The starting design is a 75-residue helical minibinder that lays its second and third helices against a YchJ family protein from Actinomycetes. Every structure and every change in binding described here comes from prediction, not from experiment.

Target sequence: MSHPTDPCPCGSGATLEQCCGPIIDGTRAAATAEELMRSRYSAFAVLRTDPGAHAHLLRSHHPRTRPESVRAVPGLEWSGLEVVETTGGHMGDETGTVTFRAHWRATIDGRTGVQTEQSRFERRGGRWVYTDGDVTEG

Starting binder sequence: QEDEEEKRKRIKELAERLLEIIEKSPRRNSFQFSIAASRLRSLRKNFPDSDNVDEILEFLEELFEFFETQVEDDQ

Predicted structure:
């Protein structure tokens, strides 16, 4: 279970309530594409236990590409996030990309892996939303 | 036990079928589907520890349910 004083899953060094929590619960908008990306990662990490995470993931996904629902992948845990690069996505930009590596661990046998995604973001109605991305293993 | 080798064979077959389902999905390159595919490729390559075979089969059944729900939602 996620607790507000737990370390933020995104690895910022702050607690959930000081970092991604307010963005996930909708009380603060992400100021940059990177902030949105971190909040979406954290929402996936807490998706099983935080009902606000599902709503955040749908709300922050562009309607053109948005899935009807989002569910946690069974038997997988998020174990780390590394932001590799950003292009655009700053407070004054209309678009941006964030390239990140997400680490996962299989709970059944402890096997691990890493996925790299170059995620694309744009402003829609004054807020950042995720559109799509290119995912590779490794 | 006599069922262990059959269960390992079923794990590989189920993982392969799940990978085929993912490859046909318009979301096959999405973050979540890519993670699941990576896990499934690992299971296909490596025989599970004999102590975990039943748990891995249960996990694969959960993944079938997961992908059936996600595929249906995308339509």
């Amino acid at each position: 279970m996620s607790h507000p004083t737990d370390p933020c899953p995104c690895g910022s060094g702050a607690t959930l309530e000081q970092c991604c929590g307010p963005i996930i619960d909708g009380t603060r908008a992400a100021a940059t594409a990177e902030e949105l990306m971190r909040s979406r990662y954290s929402a996936f990490a807490v998706l099983r236990t935080d009902p606000g995470a599902h709503a955040h993931l749908l709300r922050s996904h562009h309607p053109r590409t948005r899935p009807e629902s989002v569910r946690a992948v069974p038997g997988l845990e998020w174990s780390g996030l590394e932001v590799v690069e950003t292009t655009g996505g700053h407070m004054g930009d209309e678009t941006g990309t964030v390239t990140f590596r997400a680490h996962w661990r299989a709970t059944i046998d402890g096997r691990t892996g890493v996925q790299t995604e170059q995620s694309r973001f744009e402003r829609r109605g004054g807020r950042w939303v995720y559109t799509d991305g290119d995912v590779t293993e490794g | 036990q006599e069922d262990e080798e059959e269960k390992r064979k079923r794990i590989k077959e189920l993982a392969e079928r799940l990978l085929e389902i993912i490859e046909k999905s318009p979301r096959r390159n999405s973050f979540q589907f890519s993670i699941a595919a990576s896990r499934l490729r690992s299971l296909r390559k490596n025989f599970p520890d004999s102590d975990n075979v039943d748990e891995i089969l249960e996990f694969l059944e959960e993944l079938f349910e997961f992908f059936e729900t996600q595929v249906e939602d995308d339509q």

Helix 2 lies across the target's strands, where binder Phe31 and Ile35 cover a hydrophobic patch that includes target Leu76, Trp78, Phe100 and Trp104. Around them, binder Gln32 hydrogen-bonds to the backbone of target Arg71, binder Ser34 to target Gln115, and binder Ser38 to target Glu137. Helix 3 follows the target's loops, with binder Phe59, Leu63 and Phe66 gathered around target Pro74. Every replacement is made in the binder.

The first mutant, R41W, replaces an arginine that forms a salt bridge with target Glu137. It ranks lower than the starting design. The binder can no longer be placed reliably, perhaps because tryptophan adds bulk while offering the glutamate no opposite charge.

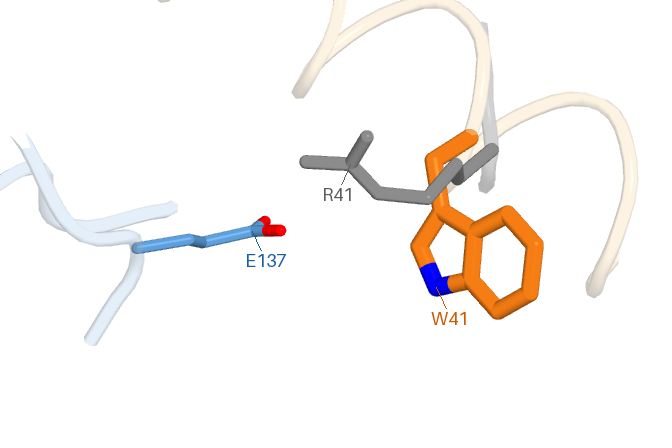
R41W beside target Glu137, with the old side chain in gray, the new one in orange and the target in blue. Each close-up shows one of several predicted models, with close polar atoms joined by dashes; the discussion ignores those that don't recur across predictions.

F59L trims a ring that rests against target Pro74, Gly75 and Ile108. Predicted binding is essentially unchanged, so the starting design stays. Leucine still reaches the proline and isoleucine, though not the glycine, and binder Phe66 leaves target Ala72. The aromatic ring appears dispensable here.

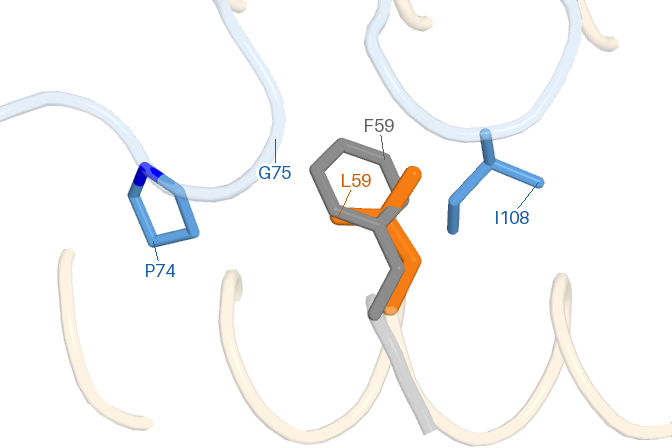
F59L with target Pro74, Gly75 and Ile108.

In A36R, the residue replaced is a helix 2 alanine that just grazes target Val73. The mutant comes out far behind in the prediction. No dependable arrangement of the complex emerges, and a long, charged side chain probably does not fit so close to a hydrophobic surface.

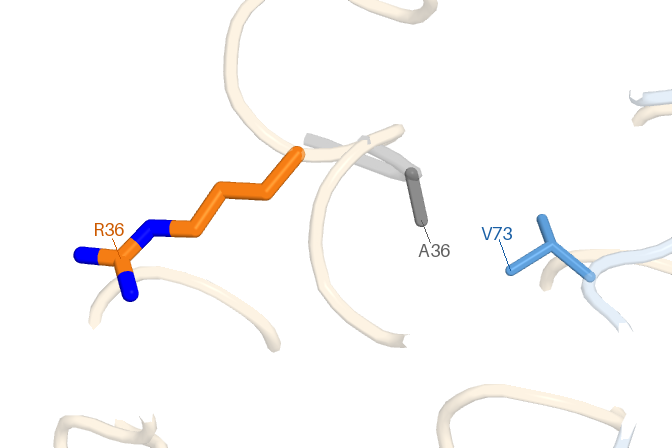
A36R next to target Val73.

R27I+R41L+Q70Y alters scattered sites: binder Arg27 leans on target Pro67, binder Arg41 pairs with target Glu137, and binder Gln70 brushes target Ser69 and Arg71. Predicted binding is weaker. The docking becomes uncertain, and although the salt bridge is again a suspect, the replacements cannot be judged separately.

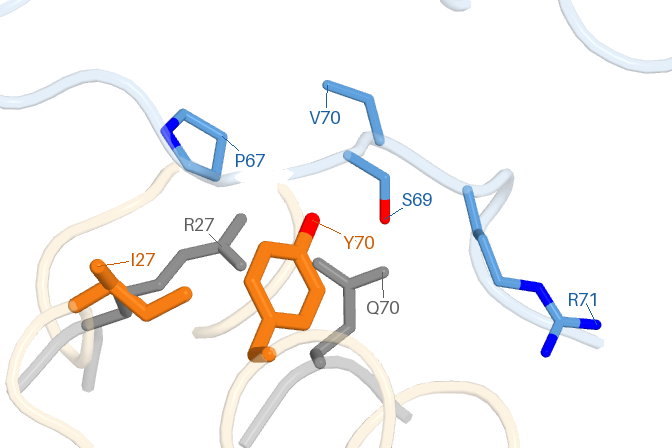
Q70Y and R27I with target Pro67, Ser69, Val70 and Arg71.

S42N+F59L changes a serine at the fringe of target Arg111, along with the phenylalanine on target Pro74, Gly75 and Ile108. This mutant ranks far higher and becomes the best design so far. Binder Asn42 now lies against target Arg111 and binder Ser38 meets target Trp104, while binder Arg27 lets go of target Pro67. The leucine behaves as before. Since F59L alone is neutral, the gain likely comes from S42N, by itself or together with the leucine, possibly because the longer polar side chain better reaches the target's loop.

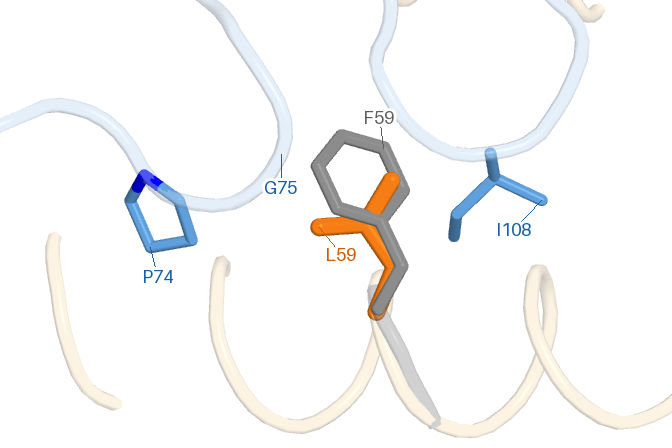
F59L among target Pro74, Gly75 and Ile108.

Built on that design, E55L+D73E replaces a glutamate touching target Ile108 and an aspartate that hydrogen-bonds to target Ser69 near target Glu68. The pair is computed to be strongly unfavorable. Both new residues keep those contacts, and binder Glu73 even adds a salt bridge to target Arg71, so the local picture does not explain the result. Helix 2 does lose contacts with target Phe44, Leu76 and Trp104, which may matter more.

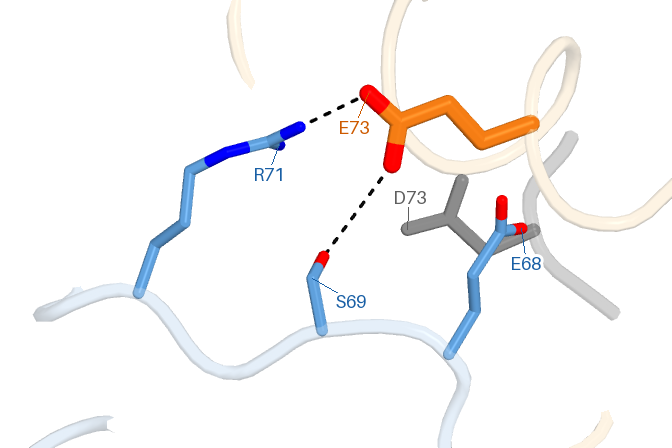
D73E with target Glu68, Ser69 and Arg71.

P48E+E62F involves a loop proline that skims target Arg111 and a helix 3 glutamate lying against target Pro74. It is predicted to destabilize the complex greatly. The binder's position is too uncertain to read contacts from. Losing proline may loosen the loop, or phenylalanine may crowd the target.

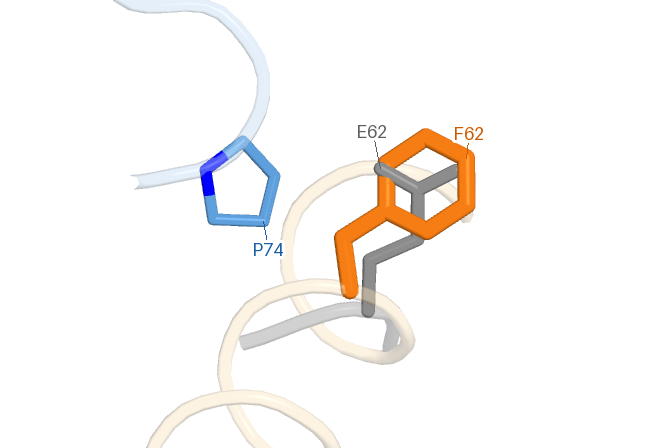
E62F beside target Pro74.

With A37M+E65Y, the old alanine has no lasting contact and the old glutamate only grazes target Arg71. The mutant ranks far lower. Neither new side chain engages the target, while binder Ser38 and Asn42 lose their packing against target Glu137 and Arg111, respectively. The added bulk may shift the helices indirectly.

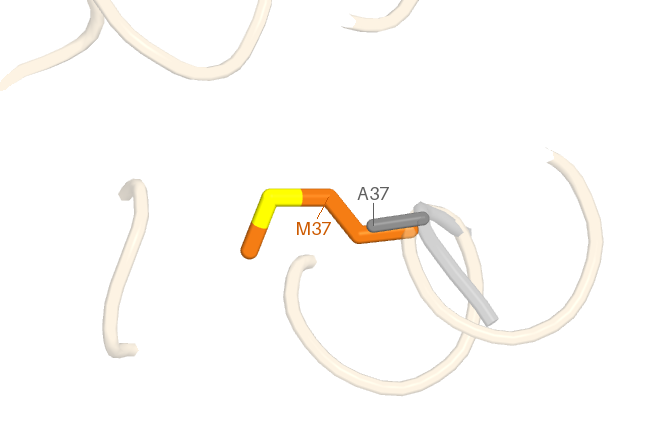
A37M, with no target residue near enough to draw.

N29D+R39E+E55L replaces an asparagine at the edge of target Gly133 and Val135, the glutamate on target Ile108, and binder Arg39. That arginine stretches over target Leu76, Trp104 and Ala106 and pairs with target Asp109, despite the like charge of target Arg111 nearby. The combination comes out behind in the prediction. Binder Glu39 makes only glancing contacts, binder Leu55 loses its partner, and binder Asp29 stays peripheral. The charge reversal is a plausible cause, since both packing and salt bridge go with it, but it is not isolated.

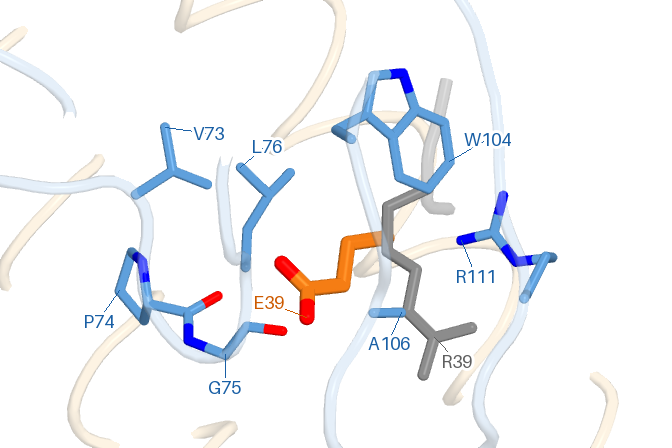
R39E with target residues including Leu76, Trp104, Ala106 and Arg111.

I56G removes a helix 3 side chain that sits against target Ile108. Predicted binding is much weaker. Glycine makes no lasting contact, binder Asn52 also leaves that isoleucine, and helix 2 loses contacts with target Leu76 and Trp104. A hydrophobic gap and a more flexible helix probably both contribute.

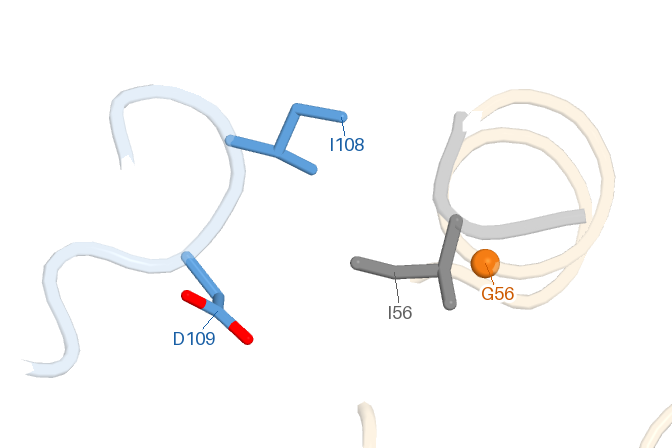
I56G with target Ile108 and Asp109.

S34V changes a serine that, in the best design so far, rests on target Val135. The replacement is computed to be unfavorable. Valine touches both target Gln115 and Val135, but binder Ser38 comes off target Trp104 and binder Arg39 off target Leu76. The branched side chain may keep the rest of helix 2 from settling.

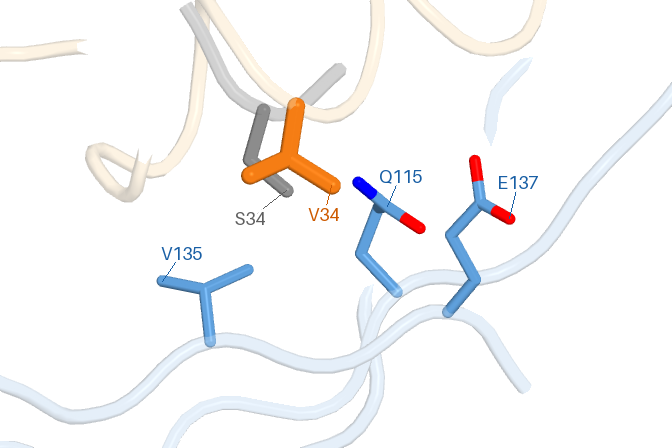
S34V with target Gln115, Val135 and Glu137.

In N52R+L63I, the asparagine contacts target Ile108 and the leucine contacts target Pro74. This mutant falls far behind in the prediction. It has no well-defined binding mode, so the cause is unclear, though either arginine's length or isoleucine's branching could upset the seating of helix 3.

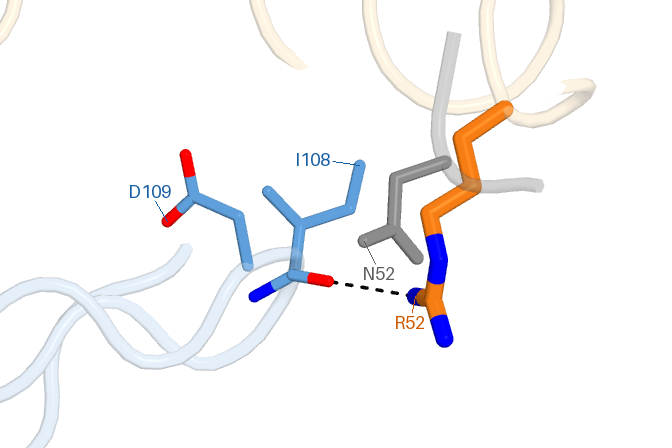
N52R near target Ile108 and Asp109.

Q32E+R39A+L63H replaces the glutamine that touches target Phe44 and Val73 and bonds to the target backbone, the arginine paired with target Asp109, and the leucine on target Pro74. It ranks far lower. The complex cannot be modelled with confidence, and each change is suspect: glutamate cannot donate glutamine's hydrogen bond, alanine cannot form a salt bridge, and histidine is more polar than leucine.

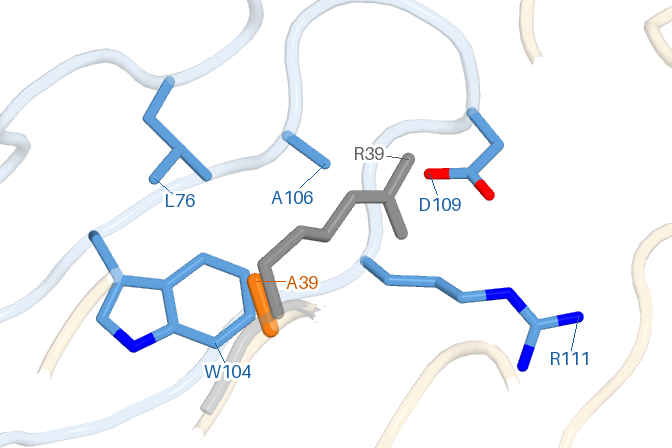
R39A, laid onto the earlier design's pose, with target Leu76, Trp104, Ala106, Asp109 and Arg111.

F31H+R41K+N46S changes the ring nestled among target Phe44, Trp78, Phe100 and Ala102, the arginine paired with target Glu137, and a loop asparagine against target Arg111. The set is computed to be highly unfavorable. No reliable placement results. Because lysine keeps the charge, polar histidine in the hydrophobic patch is the more obvious suspect, although that remains an inference.

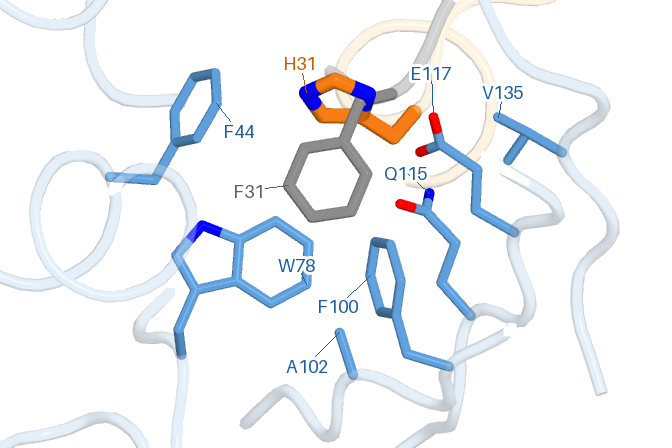
F31H with target residues including Phe44, Trp78, Phe100 and Ala102.

I35V shortens a side chain in contact with target Leu76, Trp78, Trp104 and Gln115. It is predicted to stabilize the complex and is carried forward. Valine keeps the hydrophobic partners, and a backbone hydrogen bond now links it to target Gln115, although binder Asn42 no longer packs against target Arg111. A slightly smaller residue may let the helix sit more snugly.

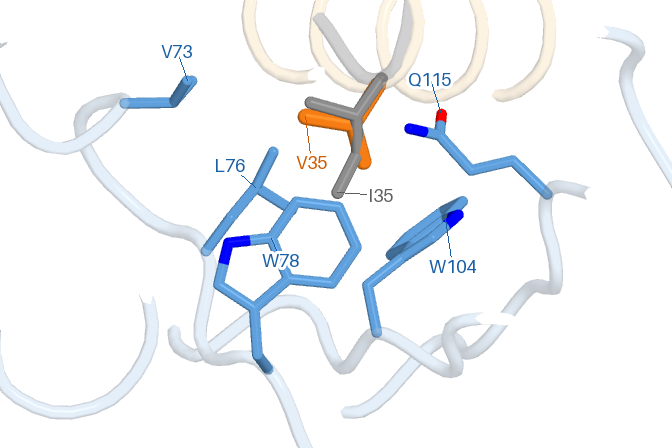
I35V with target Val73, Leu76, Trp78, Trp104 and Gln115.

F31W+L43R+E55D acts on the phenylalanine in the hydrophobic patch, a leucine with no persistent target contact, and the glutamate on target Ile108. Predicted binding is far weaker than for the best design so far. The binder's orientation is unresolved. Tryptophan may overfill the patch, but arginine could equally disturb the binder's own packing.

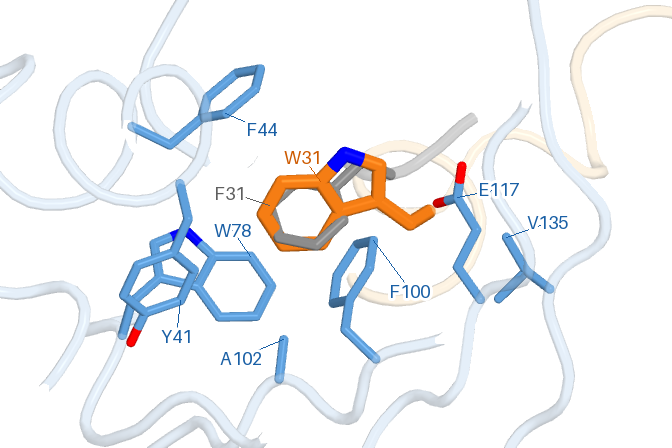
F31W with target residues including Tyr41, Phe44, Trp78 and Phe100.

K12S+F31L+P48Y changes the same phenylalanine, plus a helix 1 lysine and the loop proline, neither of which now holds on to the target. The mutant comes out ahead in the prediction and becomes the best design so far. Binder Leu31 fits against target Trp78, Phe100 and Gln115, binder Tyr48 brushes target Asp109 and Arg111, and binder Ser12 stays clear. Binder Ser34 regains its hydrogen bonding to target Gln115, while binder Val35 and Asn42 lose their bonds to target Gln115 and Arg111, respectively. A compact hydrophobic residue may seat helix 2 better, but the credit cannot be divided among the replacements.

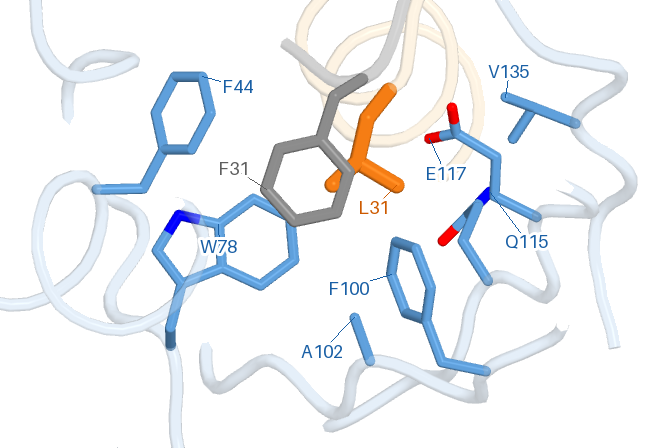
F31L with target residues including Phe44, Trp78, Phe100 and Gln115.

S34V+T69L replaces the serine now bonded to target Gln115 and a threonine against target Arg71. It ranks lower. Leucine keeps the threonine's contact, and valine touches target Gln115 and Val135 without the hydrogen bonds. Binder Ser38 also loses its bond to that glutamine. As with S34V alone, a small polar residue seems the better fit.

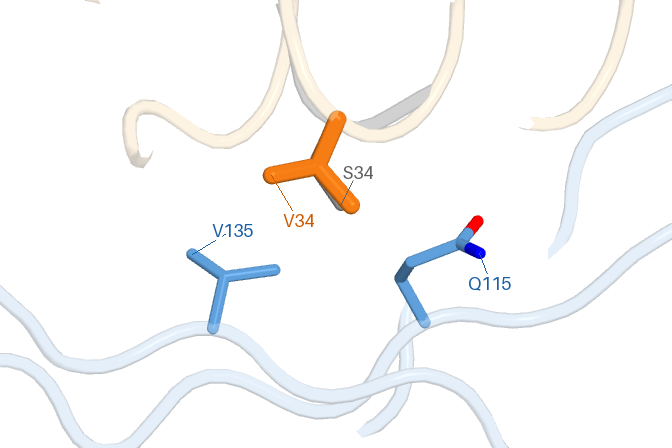
S34V beside target Gln115 and Val135.

N46A+V71I changes a loop asparagine and a helix 3 valine, neither in regular contact with the target at this stage. The pair is predicted to destabilize the complex markedly. The new residues also stay clear, yet binder Arg39, Phe47 and Ile56 lose contacts with target Leu76, Arg111 and Ile108, respectively. Direct contacts offer no explanation, though the asparagine may help shape the binder's loop.

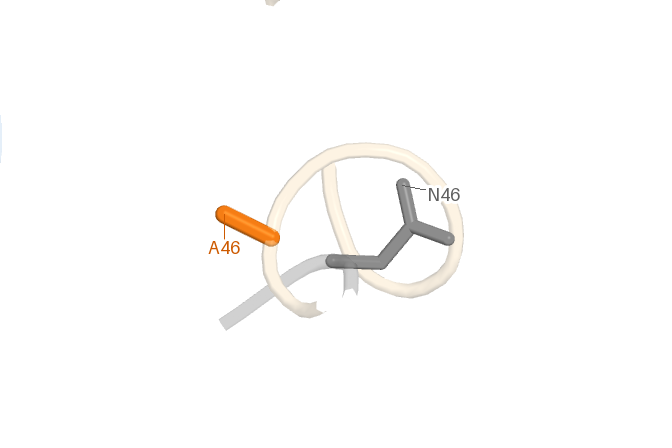
N46A, with no target residue within drawing range.

The best design overall is therefore K12S+F31L+I35V+S42N+P48Y+F59L. It ranks far higher than the starting design, and its interface is predicted with confidence.

Final binder sequence: QEDEEEKRKRISELAERLLEIIEKSPRRNSLQFSVAASRLRNLRKNFYDSDNVDEILELLEELFEFFETQVEDDQ

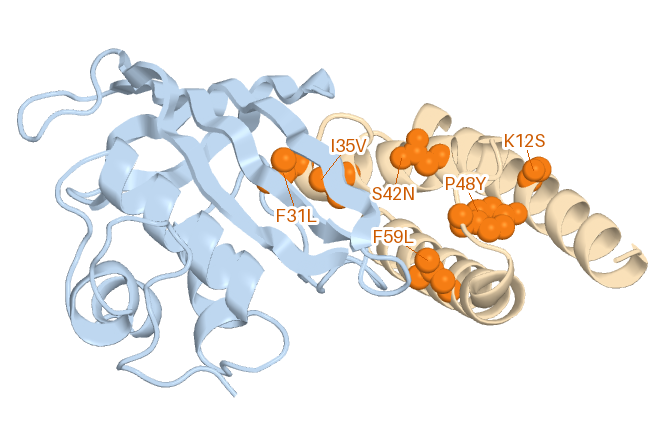
The whole final complex, with the target in pale blue, the binder in pale orange and the side chains that differ from the start as orange spheres.

Against this target, the predictions favor moderately sized hydrophobic residues at binder positions 31 and 35, here leucine and valine, over target Leu76, Trp78, Phe100 and Trp104. Around them they favor a polar rim: binder Gln32 bonding to the target backbone, binder Ser34 and Ser38 facing target Gln115 and Glu137, and binder Arg39 and Arg41 pairing with target Asp109 and Glu137. Asparagine is favored at binder position 42, although its contact with target Arg111 does not persist. On helix 3, binder Ile56, Leu59, Leu63 and Phe66 provide hydrophobic cover for target Pro74 and Ile108, with no need for a ring at position 59.

The clearest things to avoid in the binder, each computed to be unfavorable alone, are arginine at the small position 36, glycine at 56, valine at 34 and tryptophan at 41. The combined mutants argue more tentatively against histidine or tryptophan at 31, against giving up the arginine at 39, and against assuming that a residue is free to change because it does not touch the target.